# Nanobody variants against an OmpR/PhoB-type domain-containing protein

The starting design is a nanobody whose CDR loops lie across strands and adjoining loops of an OmpR/PhoB-type domain-containing protein from Enterobacterales. All structures and outcomes here come from computation, with no affinity measured.

Target sequence: MDKTIFGYYIEPDVYFDINKRMLVNVDKNIRSHSYSPVTLRETMFHLLVYLLENAKGNIISNSDILLNVWDNYGLSSSNQRLWQVMNALKIKLNSVGVTEDFIMRVESKGYYVRENLVNILYTNKKSSFAGNHSDADQVIY

Starting nanobody: QLQLVESGGGLVQAGGSMRLSCAASRNFDVLLIGWHRQAPGKQRELVAKIIGDYTSYADSVKGRFTISRDNTKNTVYLQMNSLKVEDTAVYYCAAFDYSDYETYWGQGTQVTVSS

Here is the predicted structure of the unmutated complex.
């Protein structure tokens, strides 16, 4: 039975739903402020997914990020564009309760994600019908 | 609406063990489920949580409490070992439902640890 990734859990209380492209703080107890969920736009979503897949415990260069998040999607890329989207991503992560040092810049080398804060969430559900059948509107795996 | 029912509470001697159950009214394979507790005059606190295979514990219970789930029964368990008087509280099951991003609470079950 194949496992598929449906999301990520970012310590202490953030769920990243890859199907809905949303960050949600799940600590809604009465004594805590609730964070509003945030939706990630396409390029920011691809950036976060790429970092979570490749930058846990590893420094990923700007050129690798630009290739895999911009160029491979047919988008124009630049270090300035990366910097702008990365900073916006960090603001969105912080707005849902992720610590400011979750994504770390390493001067002249690239970016790194704190591995110990990330847990991959799997399900036993297989992918939808081949060819992106309309049932994918339910956004299940 | 998701409904949660706790069971398994009661009176136990210090040093003893007890298992709490939280039964859900529907499947929760991708839900975050947690146990919280509230002692008299204290704030409710998270004790343990589980999502998928990931588990996490409050420092006060690490090594003594274990959270687990049985997806075929839609039930989450809290195994409590080496119980202390300080563990006396009402224990609540809570689940975060990914379909509506809401948190649902059970009614609570009393755990009393006597010396």
């Amino acid at each position: 039975m194949d496992k598929t990734i449906f999301g990520y859990y970012i310590e202490p209380d953030v769920y990243f739903d890859i199907n809905k492209r949303m960050l949600v703080n799940v600590d809604k107890n009465i004594r805590s402020h609730s964070y509003s969920p945030v939706t990630l736009r396409e390029t920011m979503f691809h950036l976060l997914v790429y970092l979570l897949e490749n930058a846990k415990g590893n420094i990923i260069s700007n050129s690798d990020i630009l290739l895999n998040v911009w160029d491979n999607y047919g988008l124009s890329s630049s270090n300035q564009r990366l910097w702008q989207v990365m900073n916006a991503l960090k603001i969105k992560l912080n707005s849902v309760g992720v610590t400011e040092d979750f994504i770390m810049r390493v001067e002249s080398k690239g970016y790194y994600v704190r591995e110990n804060l990330v847990n991959i969430l799997y399900t036993n559900k297989k992918s939808s019908f081949a060819g992106n059948h309309s049932d994918a509107d339910q956004v299940i795996y | 609406q998701l409904q949660l029912v706790e069971s398994g509470g009661g009176l136990v001697q210090a040093g003893g063990s007890m298992r709490l159950s939280c039964a859900a009214s529907r499947n929760f394979d991708v839900l975050l489920i947690g146990w919280h507790r509230q002692a008299p005059g204290k704030q409710r606190e998270l004790v343990a949580k589980i999502i998928g295979d990931y588990t996490s514990y409050a420092d006060s219970v690490k090594g003594r409490f274990t959270i687990s789930r049985d997806n075929t029964k839609n039930t989450v368990y809290l195994q409590m070992n080496s119980l202390k008087v300080e563990d006396t509280a009402v224990y609540y099951c809570a689940a975060f439902d990914y379909s509506d991003y809401e948190t649902y609470w059970g009614q609570g079950t009393q755990v009393t640890v006597s010396s």

Numbering runs sequentially along each chain, without an antibody scheme. In CDR1, Leu32 rests on target Tyr9 and Val26. In CDR2, Ile51 and Tyr54 also meet target Tyr9, while Lys49 and Asp53 form salt bridges with target Asp13 and Lys3, respectively. In CDR3, Phe96, Tyr98 and Tyr101 cover a patch formed by target Tyr15, Met22, Val24 and Val26.

Each variant is compared with the parent sequence, the best design up to that point.

## I51F and F96R

Together, I51F and F96R are predicted to destabilize the complex severely. In the parent, Ile51 touches target Tyr9 and Leu121, and Phe96 touches target Val24 and Val26. Extra bulk or charge may suit these largely nonpolar surfaces poorly, but the variant cannot be placed reliably.

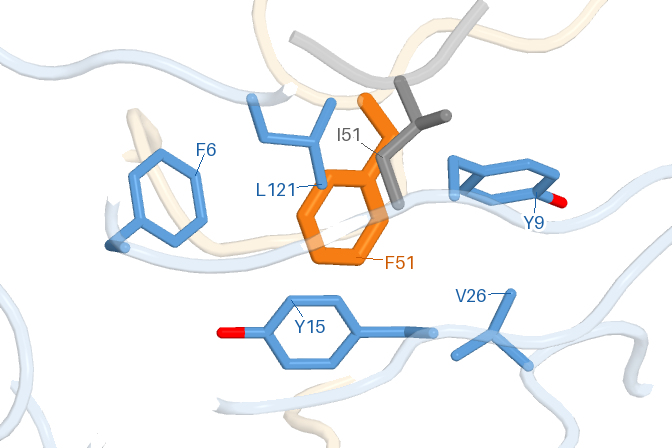
I51F near target Tyr9 and Leu121, with the old side chain gray, the new one orange and target residues blue. These views use one predicted model apiece and draw its polar contacts as dashes; only those that persist from model to model count as bonds in the text.

## F96K and Y101E

F96K with Y101E leaves predicted binding about the same, and the parent stays. Lys96 leaves the target valines, and Glu101 gives up tyrosine's contacts, only grazing target Pro37. In the shifted pose, Ile51 reaches target Phe6 and Tyr98 reaches target Val26, which may compensate.

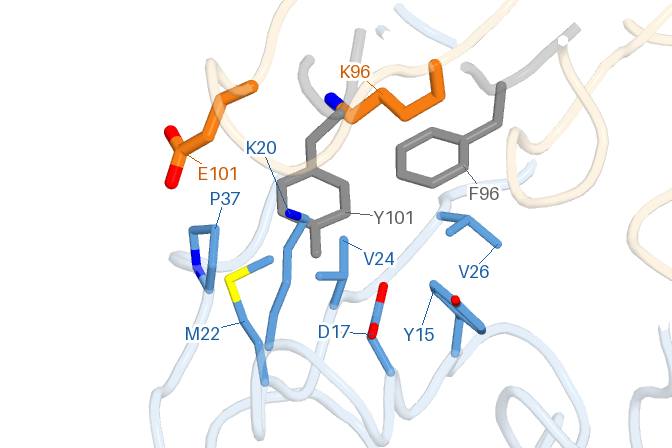
Y101E and F96K with target Asp17, Met22, Val24, Val26 and Pro37.

## Y54R and Y101Q

Predicted binding is stronger with Y54R and Y101Q, and both enter the parent sequence. Tyr54 lies against target Tyr9, Glu11 and Asn119, whereas Arg54, a long, flexible donor, hydrogen-bonds to target Asn119 and the Asn116 backbone. Gln101 keeps the bond to target Asp17 but loses the ring's packing. The pose also shifts, and this pair alone cannot apportion credit.

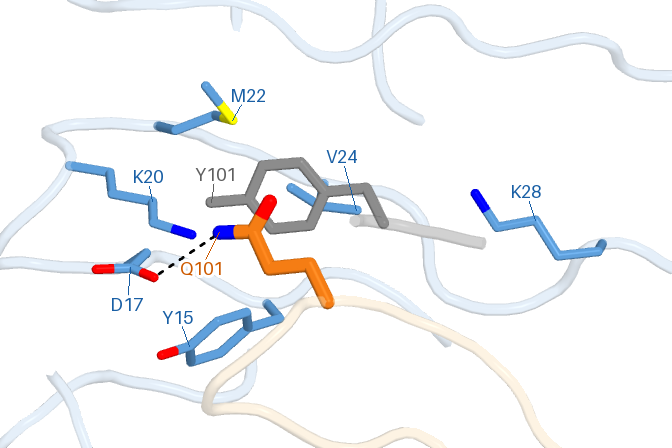
Y101Q beside target Asp17, Met22 and Val24.

## R54K and Y98A

Combining R54K and Y98A is expected to hurt. Lys54 trades arginine's hydrogen bonds for a salt bridge with target Glu11. The parent's Tyr98 now spans target Phe6, Tyr9, Tyr15 and Leu121, of which the small Ala98 reaches only Tyr15. Either loss could matter.

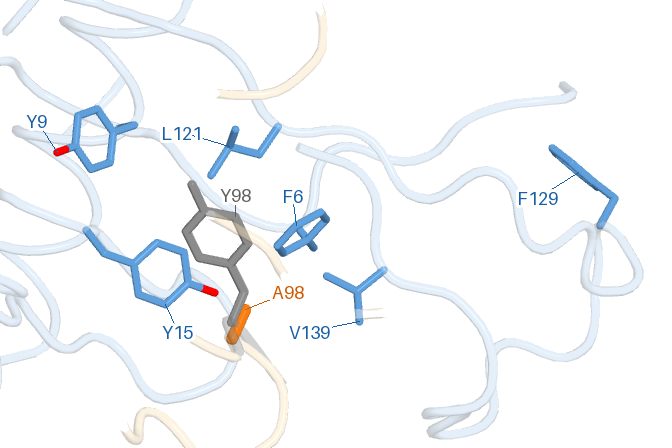
Y98A among target Phe6, Tyr9, Tyr15 and Leu121.

## F96K and S99D

With F96K and S99D, predicted binding is far weaker. The parent's Phe96 sits on target Tyr15 and Val26, while Ser99 brushes target Lys20. No dependable pose emerges to explain the loss, and the earlier neutral pair containing F96K cautions against blaming lysine alone.

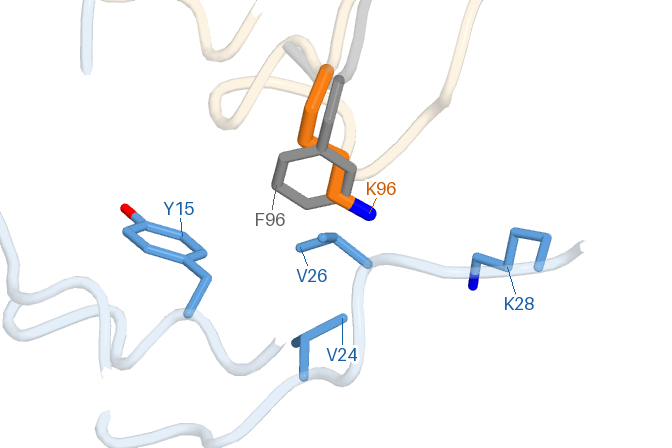
F96K, laid onto the parent's pose, near target Tyr15, Val24 and Val26.

## Y98L and D100T

Y98L plus D100T is expected to hurt considerably. Leu98 retains target Phe6 and Tyr15 but loses Tyr9 and Leu121 as the pose shifts. Neither residue at binder position 100 makes a lasting contact, so leucine's shorter reach is the likelier cause.

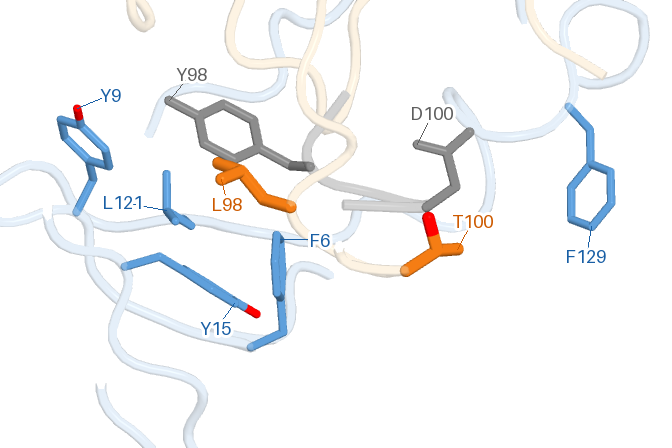
Y98L and D100T with target Phe6, Tyr9, Tyr15 and Leu121.

## L32I and Q101W

The L32I and Q101W variant has much weaker predicted binding. Ile32 loses target Val26, while Trp101 replaces the hydrogen bond to target Asp17 with broad packing. The binder shifts, separating Lys49 from target Asp13 and Tyr98 from target Leu121. These losses may outweigh the surface tryptophan covers.

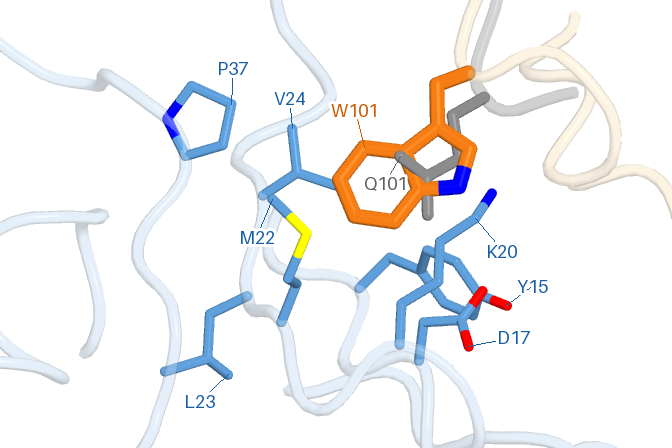
Q101W with target Tyr15, Asp17, Met22, Val24 and Pro37.

## Y98R

On its own, Y98R is predicted to destabilize the complex greatly. Arg98 still touches target Phe6 and Tyr15 but misses Tyr9 and Leu121 in a shifted pose. A flexible, charged chain probably substitutes poorly for a flat ring among these aromatic and aliphatic neighbors.

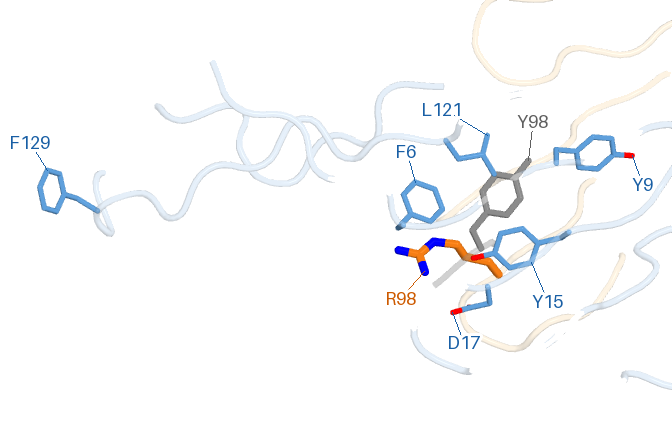
Y98R among target Phe6, Tyr9, Tyr15 and Leu121.

## R54Y

The reversion R54Y weakens predicted binding. In a different pose, Tyr54 contacts target Tyr9, Asn119 and Leu121 and bonds to Glu11, but the hydrogen bonds to target Asn116 and Asn119 disappear. This isolates arginine's advantage and suggests that those bonds are worth more here than ring packing.

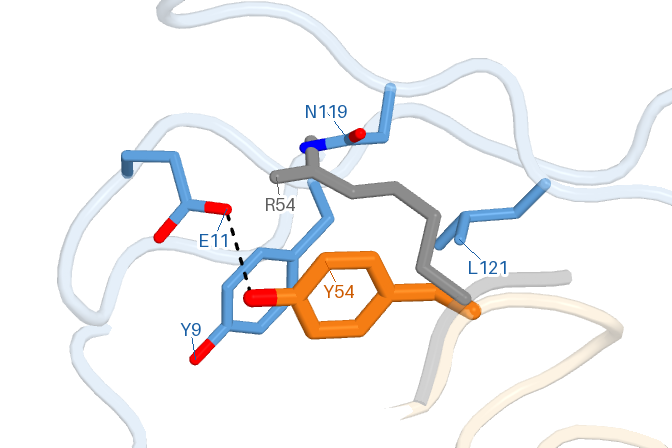
R54Y near target Tyr9, Glu11 and Asn119, with the old binder laid onto the new pose.

## S99F and Q101Y

S99F and Q101Y are predicted to stabilize the complex, and both carry forward. Where serine scarcely reaches the target, Phe99 leans on target Phe6 and bonds through its backbone to target Lys20. Tyr101 keeps the bond to target Asp17 while covering Tyr15, Met22 and Val24. Added burial by either ring may outweigh Arg54's lost bond to target Asn116.

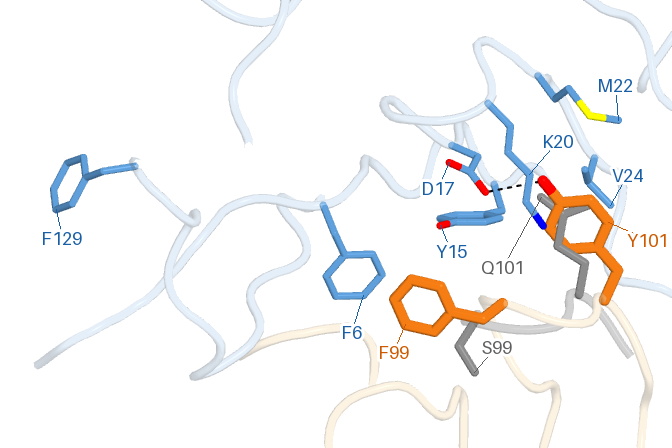
Q101Y and S99F with target Phe6, Tyr15, Asp17, Lys20 and Met22.

## Y101I

Y101I is expected to hurt. Like tyrosine, Ile101 contacts target Tyr15, Met22 and Val24, but it no longer reaches Asp17. Binder Val30 also leaves target Phe6. Nonpolar packing alone seems insufficient to replace the longer ring in this parent.

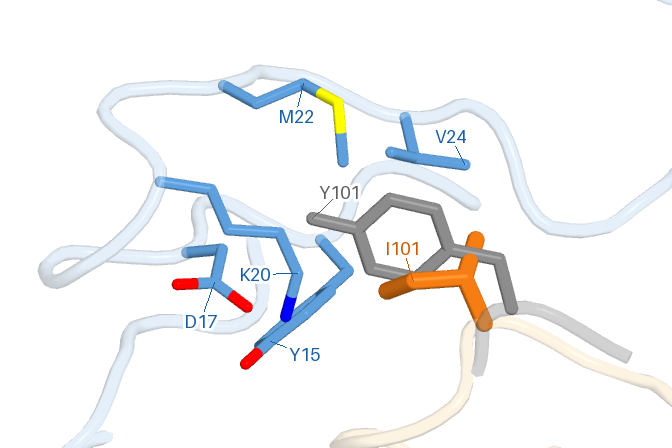
Y101I beside target Tyr15, Asp17, Met22 and Val24.

## R54N and Y101F

Little changes in predicted binding with R54N and Y101F, so the parent is retained. Asn54 preserves the hydrogen bond to target Asn119. Phe101 cannot make tyrosine's bond to target Asp17, yet lies against it and the same nonpolar patch. The hydroxyl may be dispensable, although the mutations could offset each other.

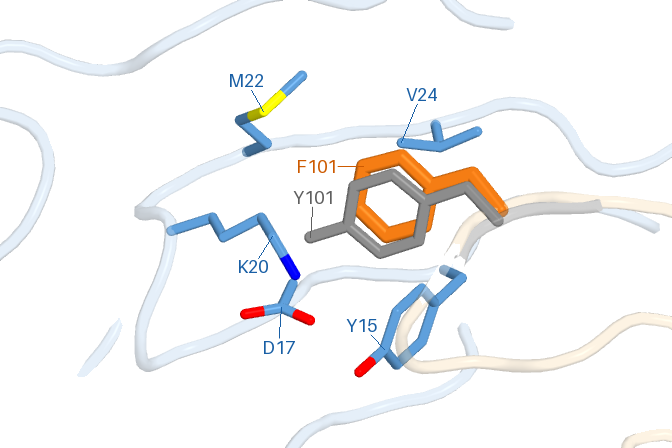
Y101F near target Tyr15, Asp17 and Met22, with the old binder laid onto the new pose.

## I51Q and Y98I

Predicted binding is far weaker after I51Q and Y98I. Gln51 keeps isoleucine's partners, adding target Leu121 and a hydrogen bond to Asn119. However, Ile98 loses target Leu121, and Phe99 slips off target Phe6. Disturbed CDR3 packing is a plausible cause, though neither mutation is isolated.

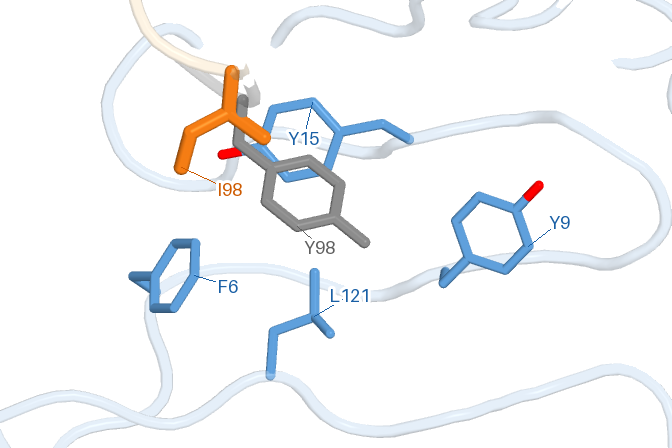
Y98I among target Phe6, Tyr9, Tyr15 and Leu121.

## D100T

Alone, D100T is expected to help, and it joins the parent sequence. Neither aspartate nor threonine holds a steady target contact, so direct contacts do not explain the gain. The effect may be indirect: Arg54 gains bonds to the backbone of target Asn116 and Val118, and Phe96 meets target Tyr15. This also points toward Y98L as the liability in their earlier pairing.

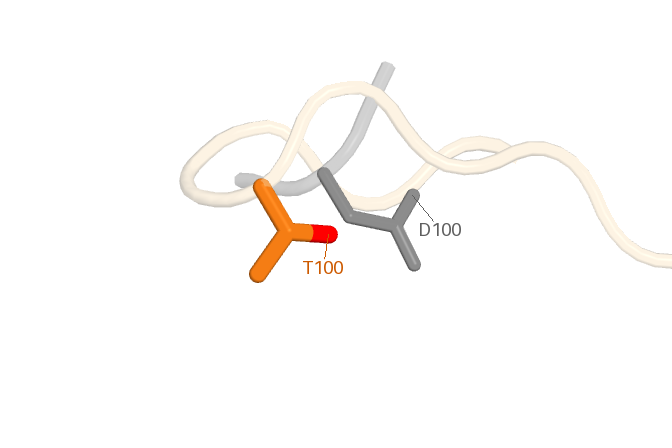
D100T, with no target residue close enough to draw.

## L32S and Y98L

Pairing L32S with Y98L is predicted to destabilize the complex sharply. Small, polar Ser32 loses target Tyr9 and only skims Val26. Leu98 loses target Leu121 and the backbone-mediated bond to target Tyr15. As the pose shifts, Arg54 turns from target Val118 and Asn119 to Glu11. Reduced packing at either mutated site could be responsible.

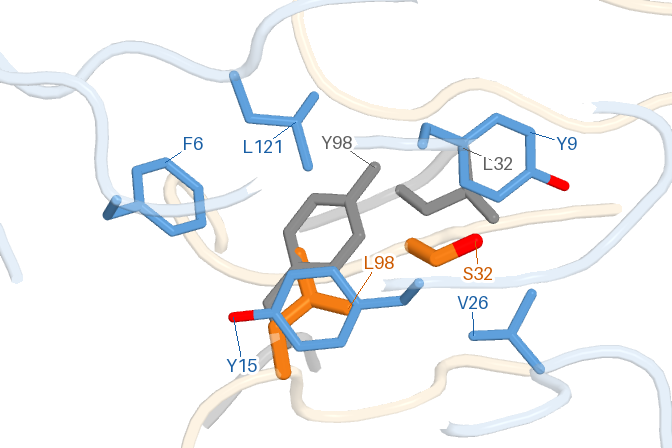
Y98L and L32S with target Tyr9, Tyr15, Val26 and Leu121.

## Final design: Y54R, S99F and D100T

The best design overall is the D100T variant, which also carries Y54R and S99F, with Tyr101 restored. Its interface is confidently modelled, and its predicted binding is far stronger than the starting design's.

Final nanobody: QLQLVESGGGLVQAGGSMRLSCAASRNFDVLLIGWHRQAPGKQRELVAKIIGDRTSYADSVKGRFTISRDNTKNTVYLQMNSLKVEDTAVYYCAAFDYFTYETYWGQGTQVTVSS

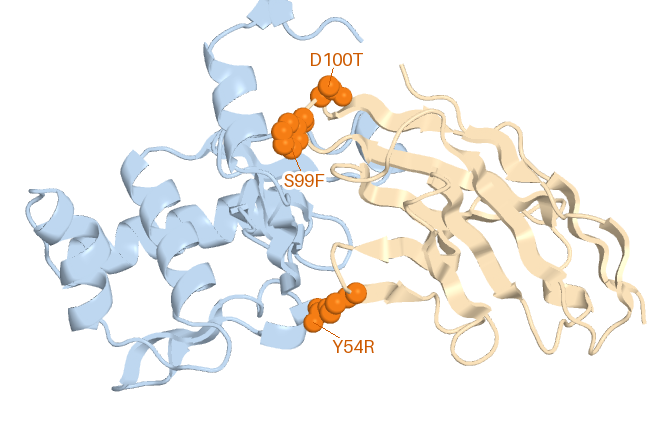
The final complex, with the target pale blue, the binder pale orange and side chains that differ from the start as orange spheres.

## What this target wants from a binder

The predictions favor an aromatic CDR3 over the target's nonpolar strand surface. Binder Tyr98, bridging target Phe6, Tyr15 and Leu121, has the most consistent support. Phe96 covers the target valines, Phe99 adds packing on target Phe6, and tyrosine, or possibly phenylalanine, suits position 101 beside target Asp17 and Met22.

Around this core, the favored design keeps aliphatic Leu32 and Ile51 against target Tyr9, and Lys49 paired with target Asp13. Binder position 54 appears to want a hydrogen-bond partner for target Asn119, such as arginine. At position 100, threonine is preferred to aspartate despite making no steady contact.

The predictions disfavor smaller or charged residues at binder position 98, tyrosine at 54 and isoleucine at 101. Changes at 32, 51 and 96 warrant caution, although they appear only in pairs. Added local contact is best avoided when it comes at the cost of the surrounding interface.